The target is a 4a-hydroxytetrahydrobiopterin dehydratase from Alphaproteobacteria, or possibly one domain of it: MSRIMELPPGWKLVTSPLSLFRRYEFASYAETREFLDRLAVLSEETGLFPDLGFAKTYVNITIAGADGDRLAYAMRAASLAEADMP

The starting design is a minibinder of 91 residues: NELKKRMLFRFFRRMKRNYLNFVADPSFTKEEVKDFGRVFHAFSFRFGRQLGYTPDEIIALIKQYIKEDPDMNADGLFFMQDLIEYVKEQQ

Modelled complex:
């Protein structure tokens, strides 16, 4: 039985092909670089390797599919993007 | 197997293409391009490991990819050779 899963705030459902998309912007290269390192750990833990486009101050994340595991990845990525900016 | 190799080579090509876009972008310094190159190397290595390849197998596959890619230019070759060195350093 499929469950209804909420998209994390700011994530978009794309339908051709089915995927989840989010762009994160950061104040600095250092923050962008650290976020990418955190995403790499998440990808190792989950076995999900999204398509990434990034530069000095942004990361575009495209996750093929939209099942529960992919939604969970998106939720955890959102938490990583917002973590620890005192 | 052949499916896993195709997946890895597609991933190598995507990461190399991303690197080449940074090389071509005048807003990046050479130091920044090199540092982002290490990010692409980390993802490429980790993906190869997730597919079940050992570091030595990944090195052999990188060498095979270099031989087989018809669109390899000097910057792309440098990037892929640097990936080999990256993998050696992880051992």

The site spans a target helix, the neighbouring strands and nearby loops. Its middle is hydrophobic, formed by target Leu36, Ala40, Phe49, Leu52 and Phe54, while the charged Arg33, Glu44 and Lys56 lie around the rim. The binder lays its second helix across this surface, with further contacts from its first helix and the connecting loop.

All structures and binding effects described here are inferred by computation, and none has been measured. Each trial makes one change to the incumbent, meaning the best design so far, and the change is kept only if it is predicted to improve binding.

Trial 1 makes the change F43I in the binder's second helix, where Phe43 rests against target Ala40 and Leu52. Relative to the incumbent, the variant is predicted to bind worse. No reliable bound arrangement emerges, so there are no new contacts to read. Isoleucine is hydrophobic too, but it is shorter and branches near the backbone, and it may fill this space less well than a phenyl ring.

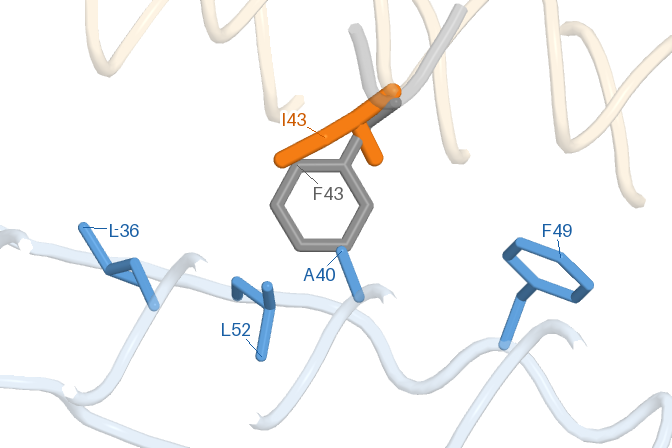
F43I, with the old side chain in gray, the new one in orange, and target Leu36, Ala40, Phe49 and Leu52 in blue. Each close-up shows one of several predicted models, with close polar atoms joined by dashes; a bond that most other predictions lack is treated as absent in the text.

Trial 2 moves one helical turn along to F47D, replacing a ring that lies against target Phe49. The change is predicted to leave a poorer binder, and the complex cannot be modelled with confidence. A plausible reason is that aspartate removes an aromatic contact and puts a charge, which is costly to strip of water, beside a nonpolar ring.

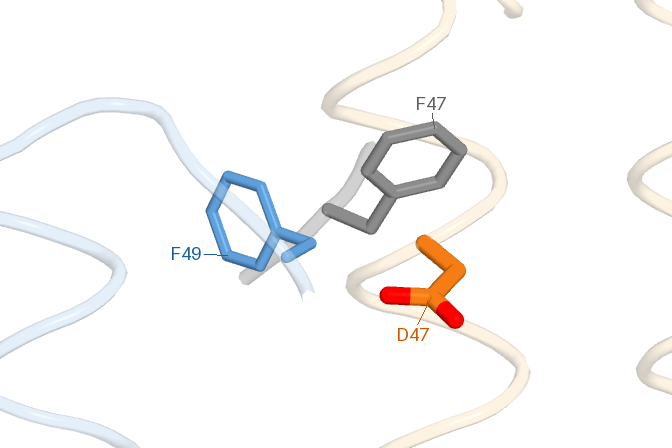
F47D beside target Phe49.

Trial 3 examines V39Y. Binder Val39, also in the second helix, touches target Arg33 and Leu36. Predicted binding is diminished. The variant's placement on the target is uncertain, so any explanation is tentative, but tyrosine may be too bulky for a spot where the two helices come close together.

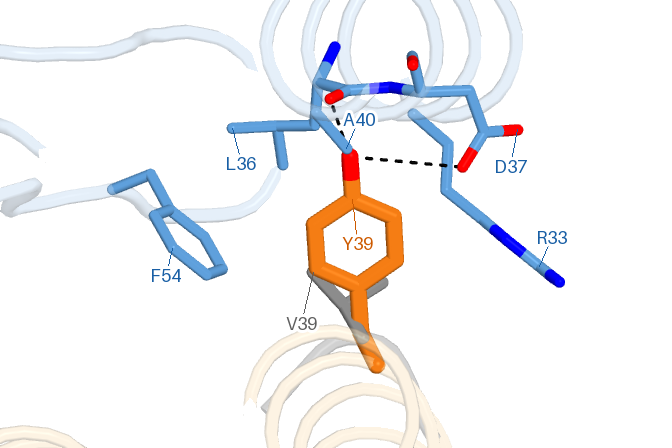
V39Y among target Arg33, Leu36, Asp37, Ala40 and Phe54.

Trial 4 tests F28D in the binder's loop, where Phe28 leans on target Ala55 and Lys56. The variant is expected to bind about as well as the incumbent, which is still the starting design. Asp28 forms a salt bridge with target Lys56, and binder Phe22 gains a contact with the same lysine. In this setting, the new interactions seem to offset the lost ring.

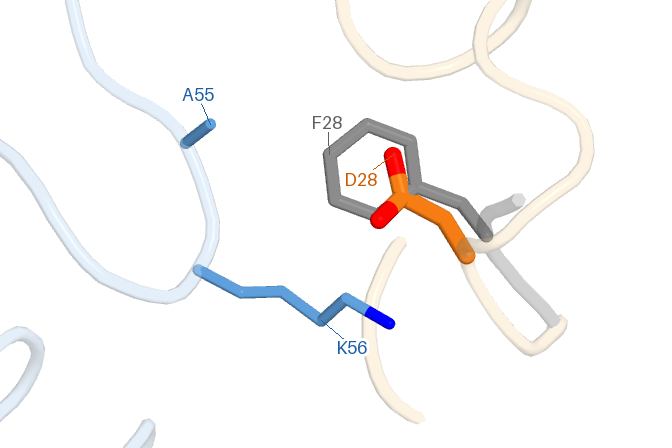
F28D next to target Ala55 and Lys56.

Trial 5 makes the change R46L in the second helix. Binder Arg46 lies against target Ala40, Glu44 and Phe49 and forms a salt bridge with the glutamate. The result is predicted to be a far better binder, and it becomes the incumbent. Leu46 touches the same target residues without the salt bridge, while binder Phe22 loses contact with target Ala55. The position's value probably lies in nonpolar packing, which leucine supplies with a less flexible side chain and no charge to shield from water.

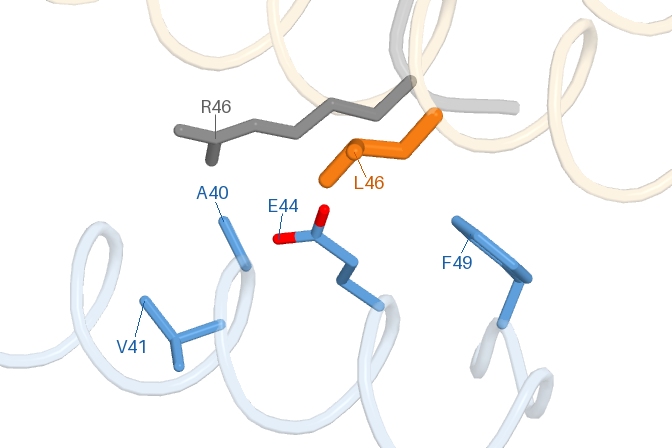
R46L with target Ala40, Val41, Glu44 and Phe49.

Trial 6 examines A42R, at a second-helix alanine that has no consistent contact with the target. Modelled binding is enhanced, and the change joins R46L in the incumbent. Arg42 reaches target Asp37 to form a salt bridge and also lies against target Ala40. The gain likely comes from spanning a gap that alanine cannot. Read alongside the previous trial, this suggests that an arginine's worth depends on exactly where it sits.

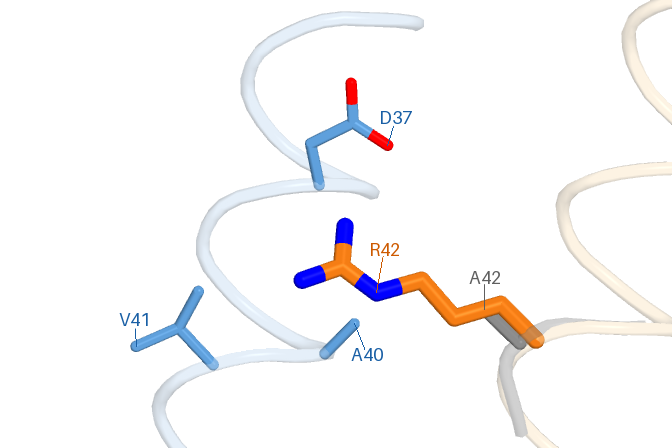
A42R with target Asp37, Ala40 and Val41.

Trial 7 tests F43W. In the current incumbent, binder Phe43 sits among target Leu39, Ala40, Phe49 and Leu52. The variant is predicted to bind far worse. Trp43 keeps those partners and adds target Ser43 and Pro50, but binder Val39 loses target Phe54 and binder Leu46 loses target Ala40. The larger ring may wedge its neighbours away from the surface. Since isoleucine also fares poorly, this patch appears to select for shape as well as hydrophobicity.

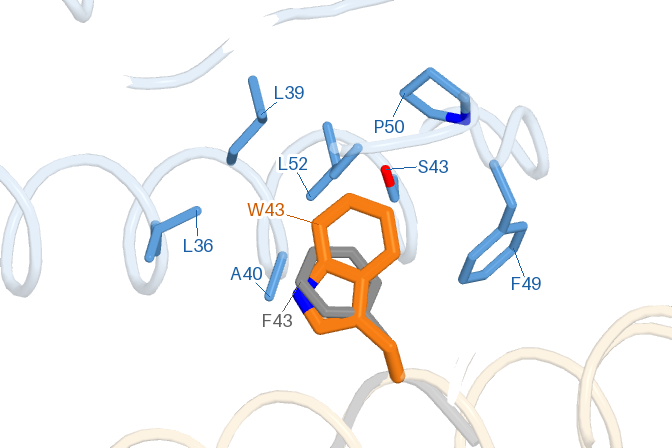
F43W among target Leu36, Leu39, Ala40, Ser43, Phe49, Pro50 and Leu52.

Trial 8 makes the change Q50D, farther along the second helix, where Gln50 meets Gly47 and Phe49 of a target loop. It is predicted to leave binding essentially unchanged and is not kept. Asp50 touches only Phe49. Elsewhere, binder Arg49 gains a salt bridge with target Glu44, and binder Asp35 stops packing against target Tyr29. These gains and losses may roughly cancel.

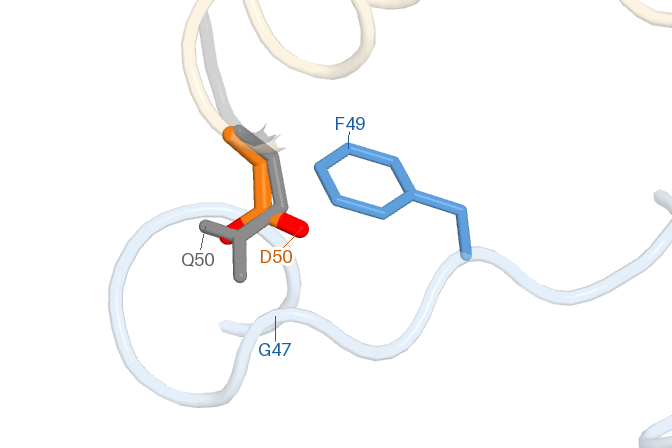
Q50D beside target Gly47 and Phe49.

Trial 9 examines F28A, at the loop residue that contacts target Ala55 and Lys56. Computed binding is weakened. Ala28 only grazes Lys56, binder Phe22 shifts from target Phe54 to Ala55 and Lys56, and binder Asn18 gains a hydrogen bond to the backbone of target Leu52. The rearrangement apparently fails to replace the packing that the ring provides.

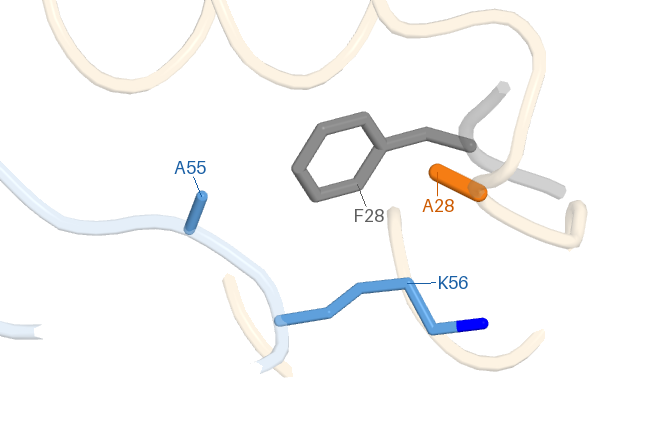
F28A next to target Ala55 and Lys56.

Trial 10 repeats F28D, again replacing the ring that touches target Ala55 and Lys56, now in a binder carrying Leu46 and Arg42. Relative to this incumbent, it is predicted to bind worse. Asp28 lies against Lys56 and forms a salt bridge with it, binder Phe22 gains target Ala55, and binder Asn18 hydrogen bonds to the backbone of target Leu52. The contacts do not explain why the same change is neutral in trial 4. How well a charge pair substitutes for this ring seems to depend on the rest of the design.

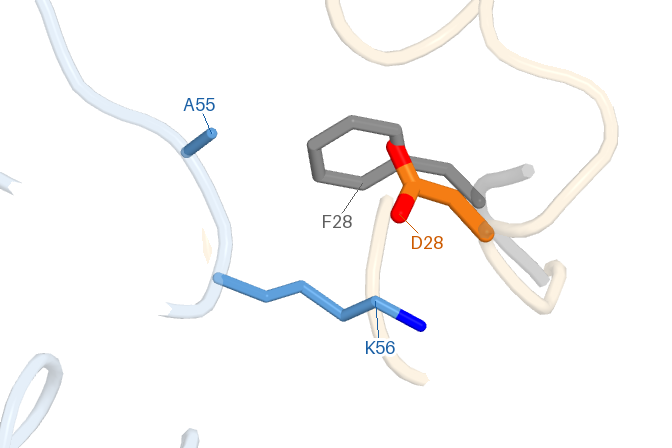
F28D in the later design, with target Ala55 and Lys56.

Trial 11 tests F47W, at the binder ring that faces target Phe49. The change is predicted to leave a far poorer binder. Trp47 still touches Phe49, but binder Phe43 no longer does. Binder Phe36 also loses target Arg33, while binder Phe22 gains target Ala55. As at position 43, tryptophan may hold its own contact at the expense of the packing around it.

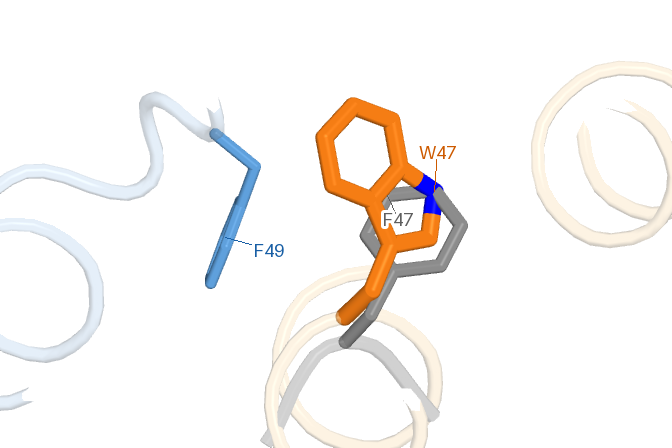
F47W beside target Phe49.

Trial 12 examines F47V, putting a small branched side chain in place of the same ring against target Phe49. Predicted binding is diminished, though less than with tryptophan. Val47 still reaches Phe49, but binder Leu46 loses target Ala40. Valine offers less surface and is less comfortable in a helix, and either could contribute.

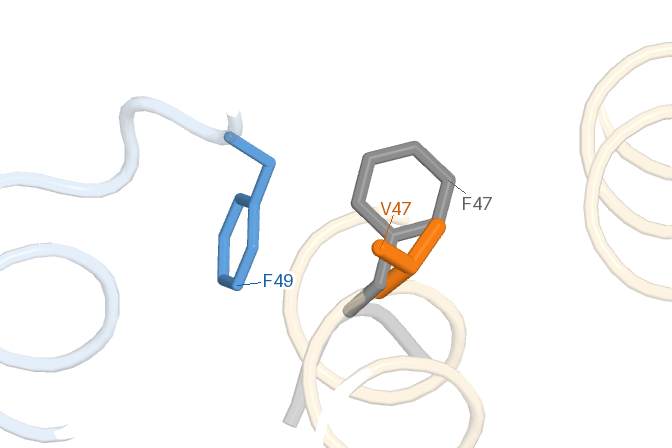
F47V beside target Phe49.

Trial 13 makes the change F40G, removing a second-helix side chain that rests on target Phe54. The variant is predicted to bind far better, and F40G is carried forward with R46L and A42R. Gly40 hardly reaches Phe54, but the binder's first helix gains contacts: Arg14 with target Leu52 and Gly53, and Met15 with target Leu52. Some packing is lost, between binder Glu32 and target Lys56, binder Asp35 and target Tyr29, and binder Leu46 and target Ala40. Glycine usually destabilizes a helix, so the likely benefit is the space it leaves, which may let the first helix settle against the target strand.

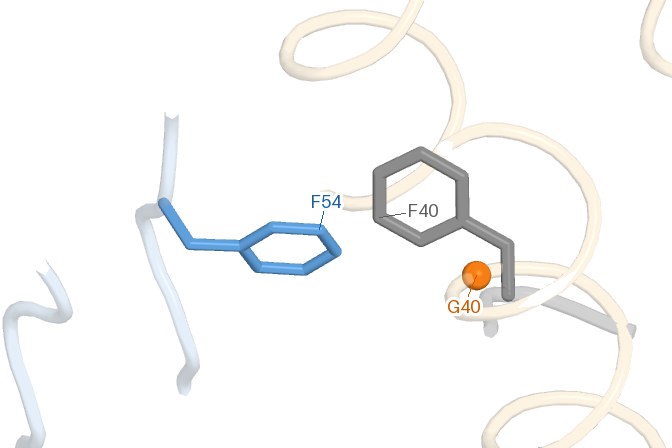
F40G beside target Phe54.

Trial 14 tests S27Q in the loop, where the backbone of binder Ser27 hydrogen bonds to target Lys56. The change is predicted to leave the binder no better or worse, and serine stays. Gln27 makes the same bond, as one might expect of an interaction that does not use this residue's side chain.

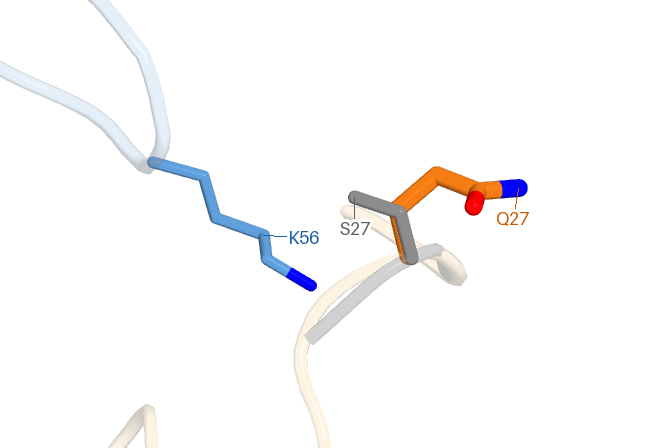
S27Q next to target Lys56.

Trial 15 examines R14F in the first helix. Binder Arg14 now runs along target Asp51, Leu52 and Gly53 and forms a salt bridge with the aspartate. Modelled binding is largely unaffected, so the incumbent stands. Phe14 touches only Asp51, but binder Arg10 takes over the salt bridge, and binder Asn18 gains a hydrogen bond to the backbone of target Phe54. These neighbours appear to compensate.

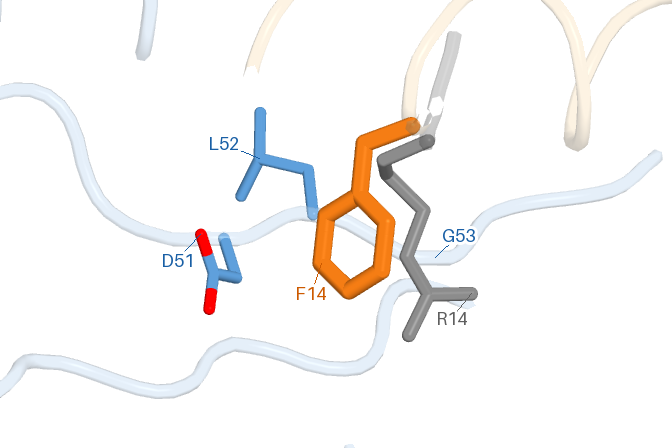
R14F with target Asp51, Leu52 and Gly53.

Trial 16 makes the change V39I, where binder Val39 contacts target Arg33, Leu36 and Phe54. The variant is expected to bind about the same as the incumbent and is not kept. Ile39 has the same partners. The position seems to have room for one more carbon, without profiting from it, whereas tyrosine probably exceeds the space available.

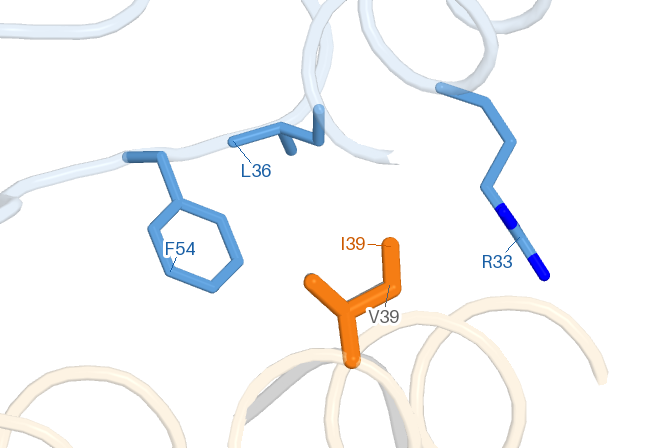
V39I among target Arg33, Leu36 and Phe54.

Trial 17 tests D35E in the second helix. Binder Asp35 hydrogen bonds to target Tyr29 and lies against target Arg33, with which it forms a salt bridge. The change is predicted to leave binding much as it is, so aspartate remains. Glu35 gives up the packing against Arg33 but keeps both polar interactions, suggesting that the carboxylate matters more than the length of its stem.

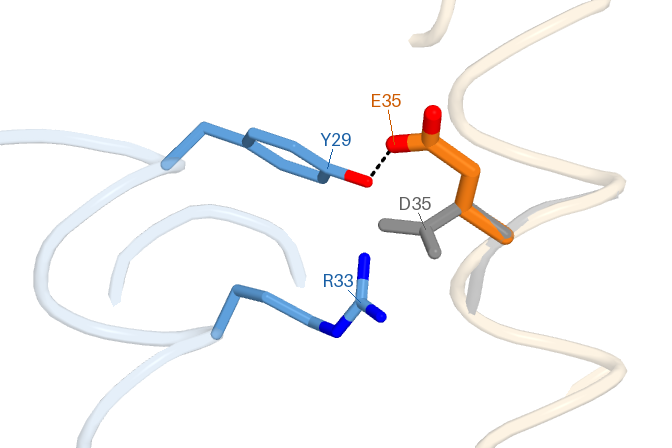
D35E with target Tyr29 and Arg33.

Trial 18 examines F47Y, adding a hydroxyl to the binder ring that meets target Phe49. Computed binding is essentially unaffected, and the incumbent keeps phenylalanine. Tyr47 preserves the contact. Set beside aspartate, valine and tryptophan, it points to a preference for a single six-membered aromatic ring at this position.

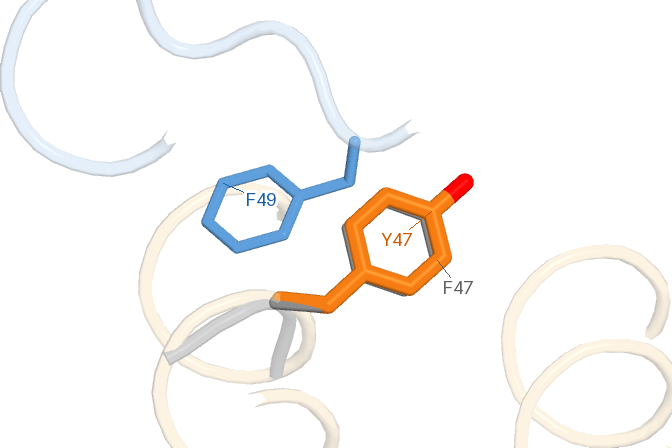
F47Y beside target Phe49.

The best design overall is the one from trial 13, which carries F40G, A42R and R46L. It is predicted to bind far better than the starting design, and its interface is modelled with confidence. Its sequence is: NELKKRMLFRFFRRMKRNYLNFVADPSFTKEEVKDFGRVGHRFSFLFGRQLGYTPDEIIALIKQYIKEDPDMNADGLFFMQDLIEYVKEQQ

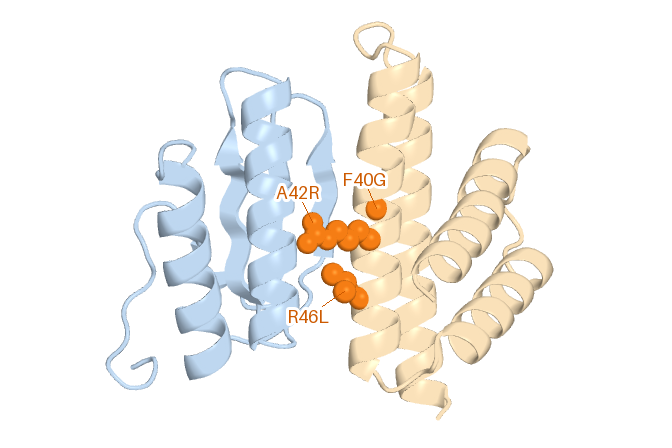
The whole final complex, with the target in pale blue, the binder in pale orange, and the side chains that differ from the start as orange spheres.

For this target, the predictions favor a helix with a closely fitted hydrophobic face. Binder Phe43 sits by target Leu39, Ala40, Phe49 and Leu52 and outranks both isoleucine and tryptophan. Binder position 47 suits phenylalanine or tyrosine against target Phe49, position 39 suits valine or isoleucine, and position 46 does much better with leucine than with arginine. In the binder's loop, Phe28 is the preferred cover for target Ala55 and Lys56. Binder Phe36 also makes broad contact, from target Tyr29 across to Phe54, although no trial tests it.

Around that core, the predictions favor complementary charges, with arginine at binder position 42 for target Asp37 and either acidic residue at 35 for target Tyr29 and Arg33. They also favor glycine over phenylalanine at binder position 40, apparently so that the first helix can reach the target strand around Leu52. Binder positions 14, 27 and 50 each tolerate the one substitution tried. The changes to avoid in the binder are tryptophan at 43 or 47, tyrosine at 39, and trading the rings at 28, 43 or 47 for smaller side chains.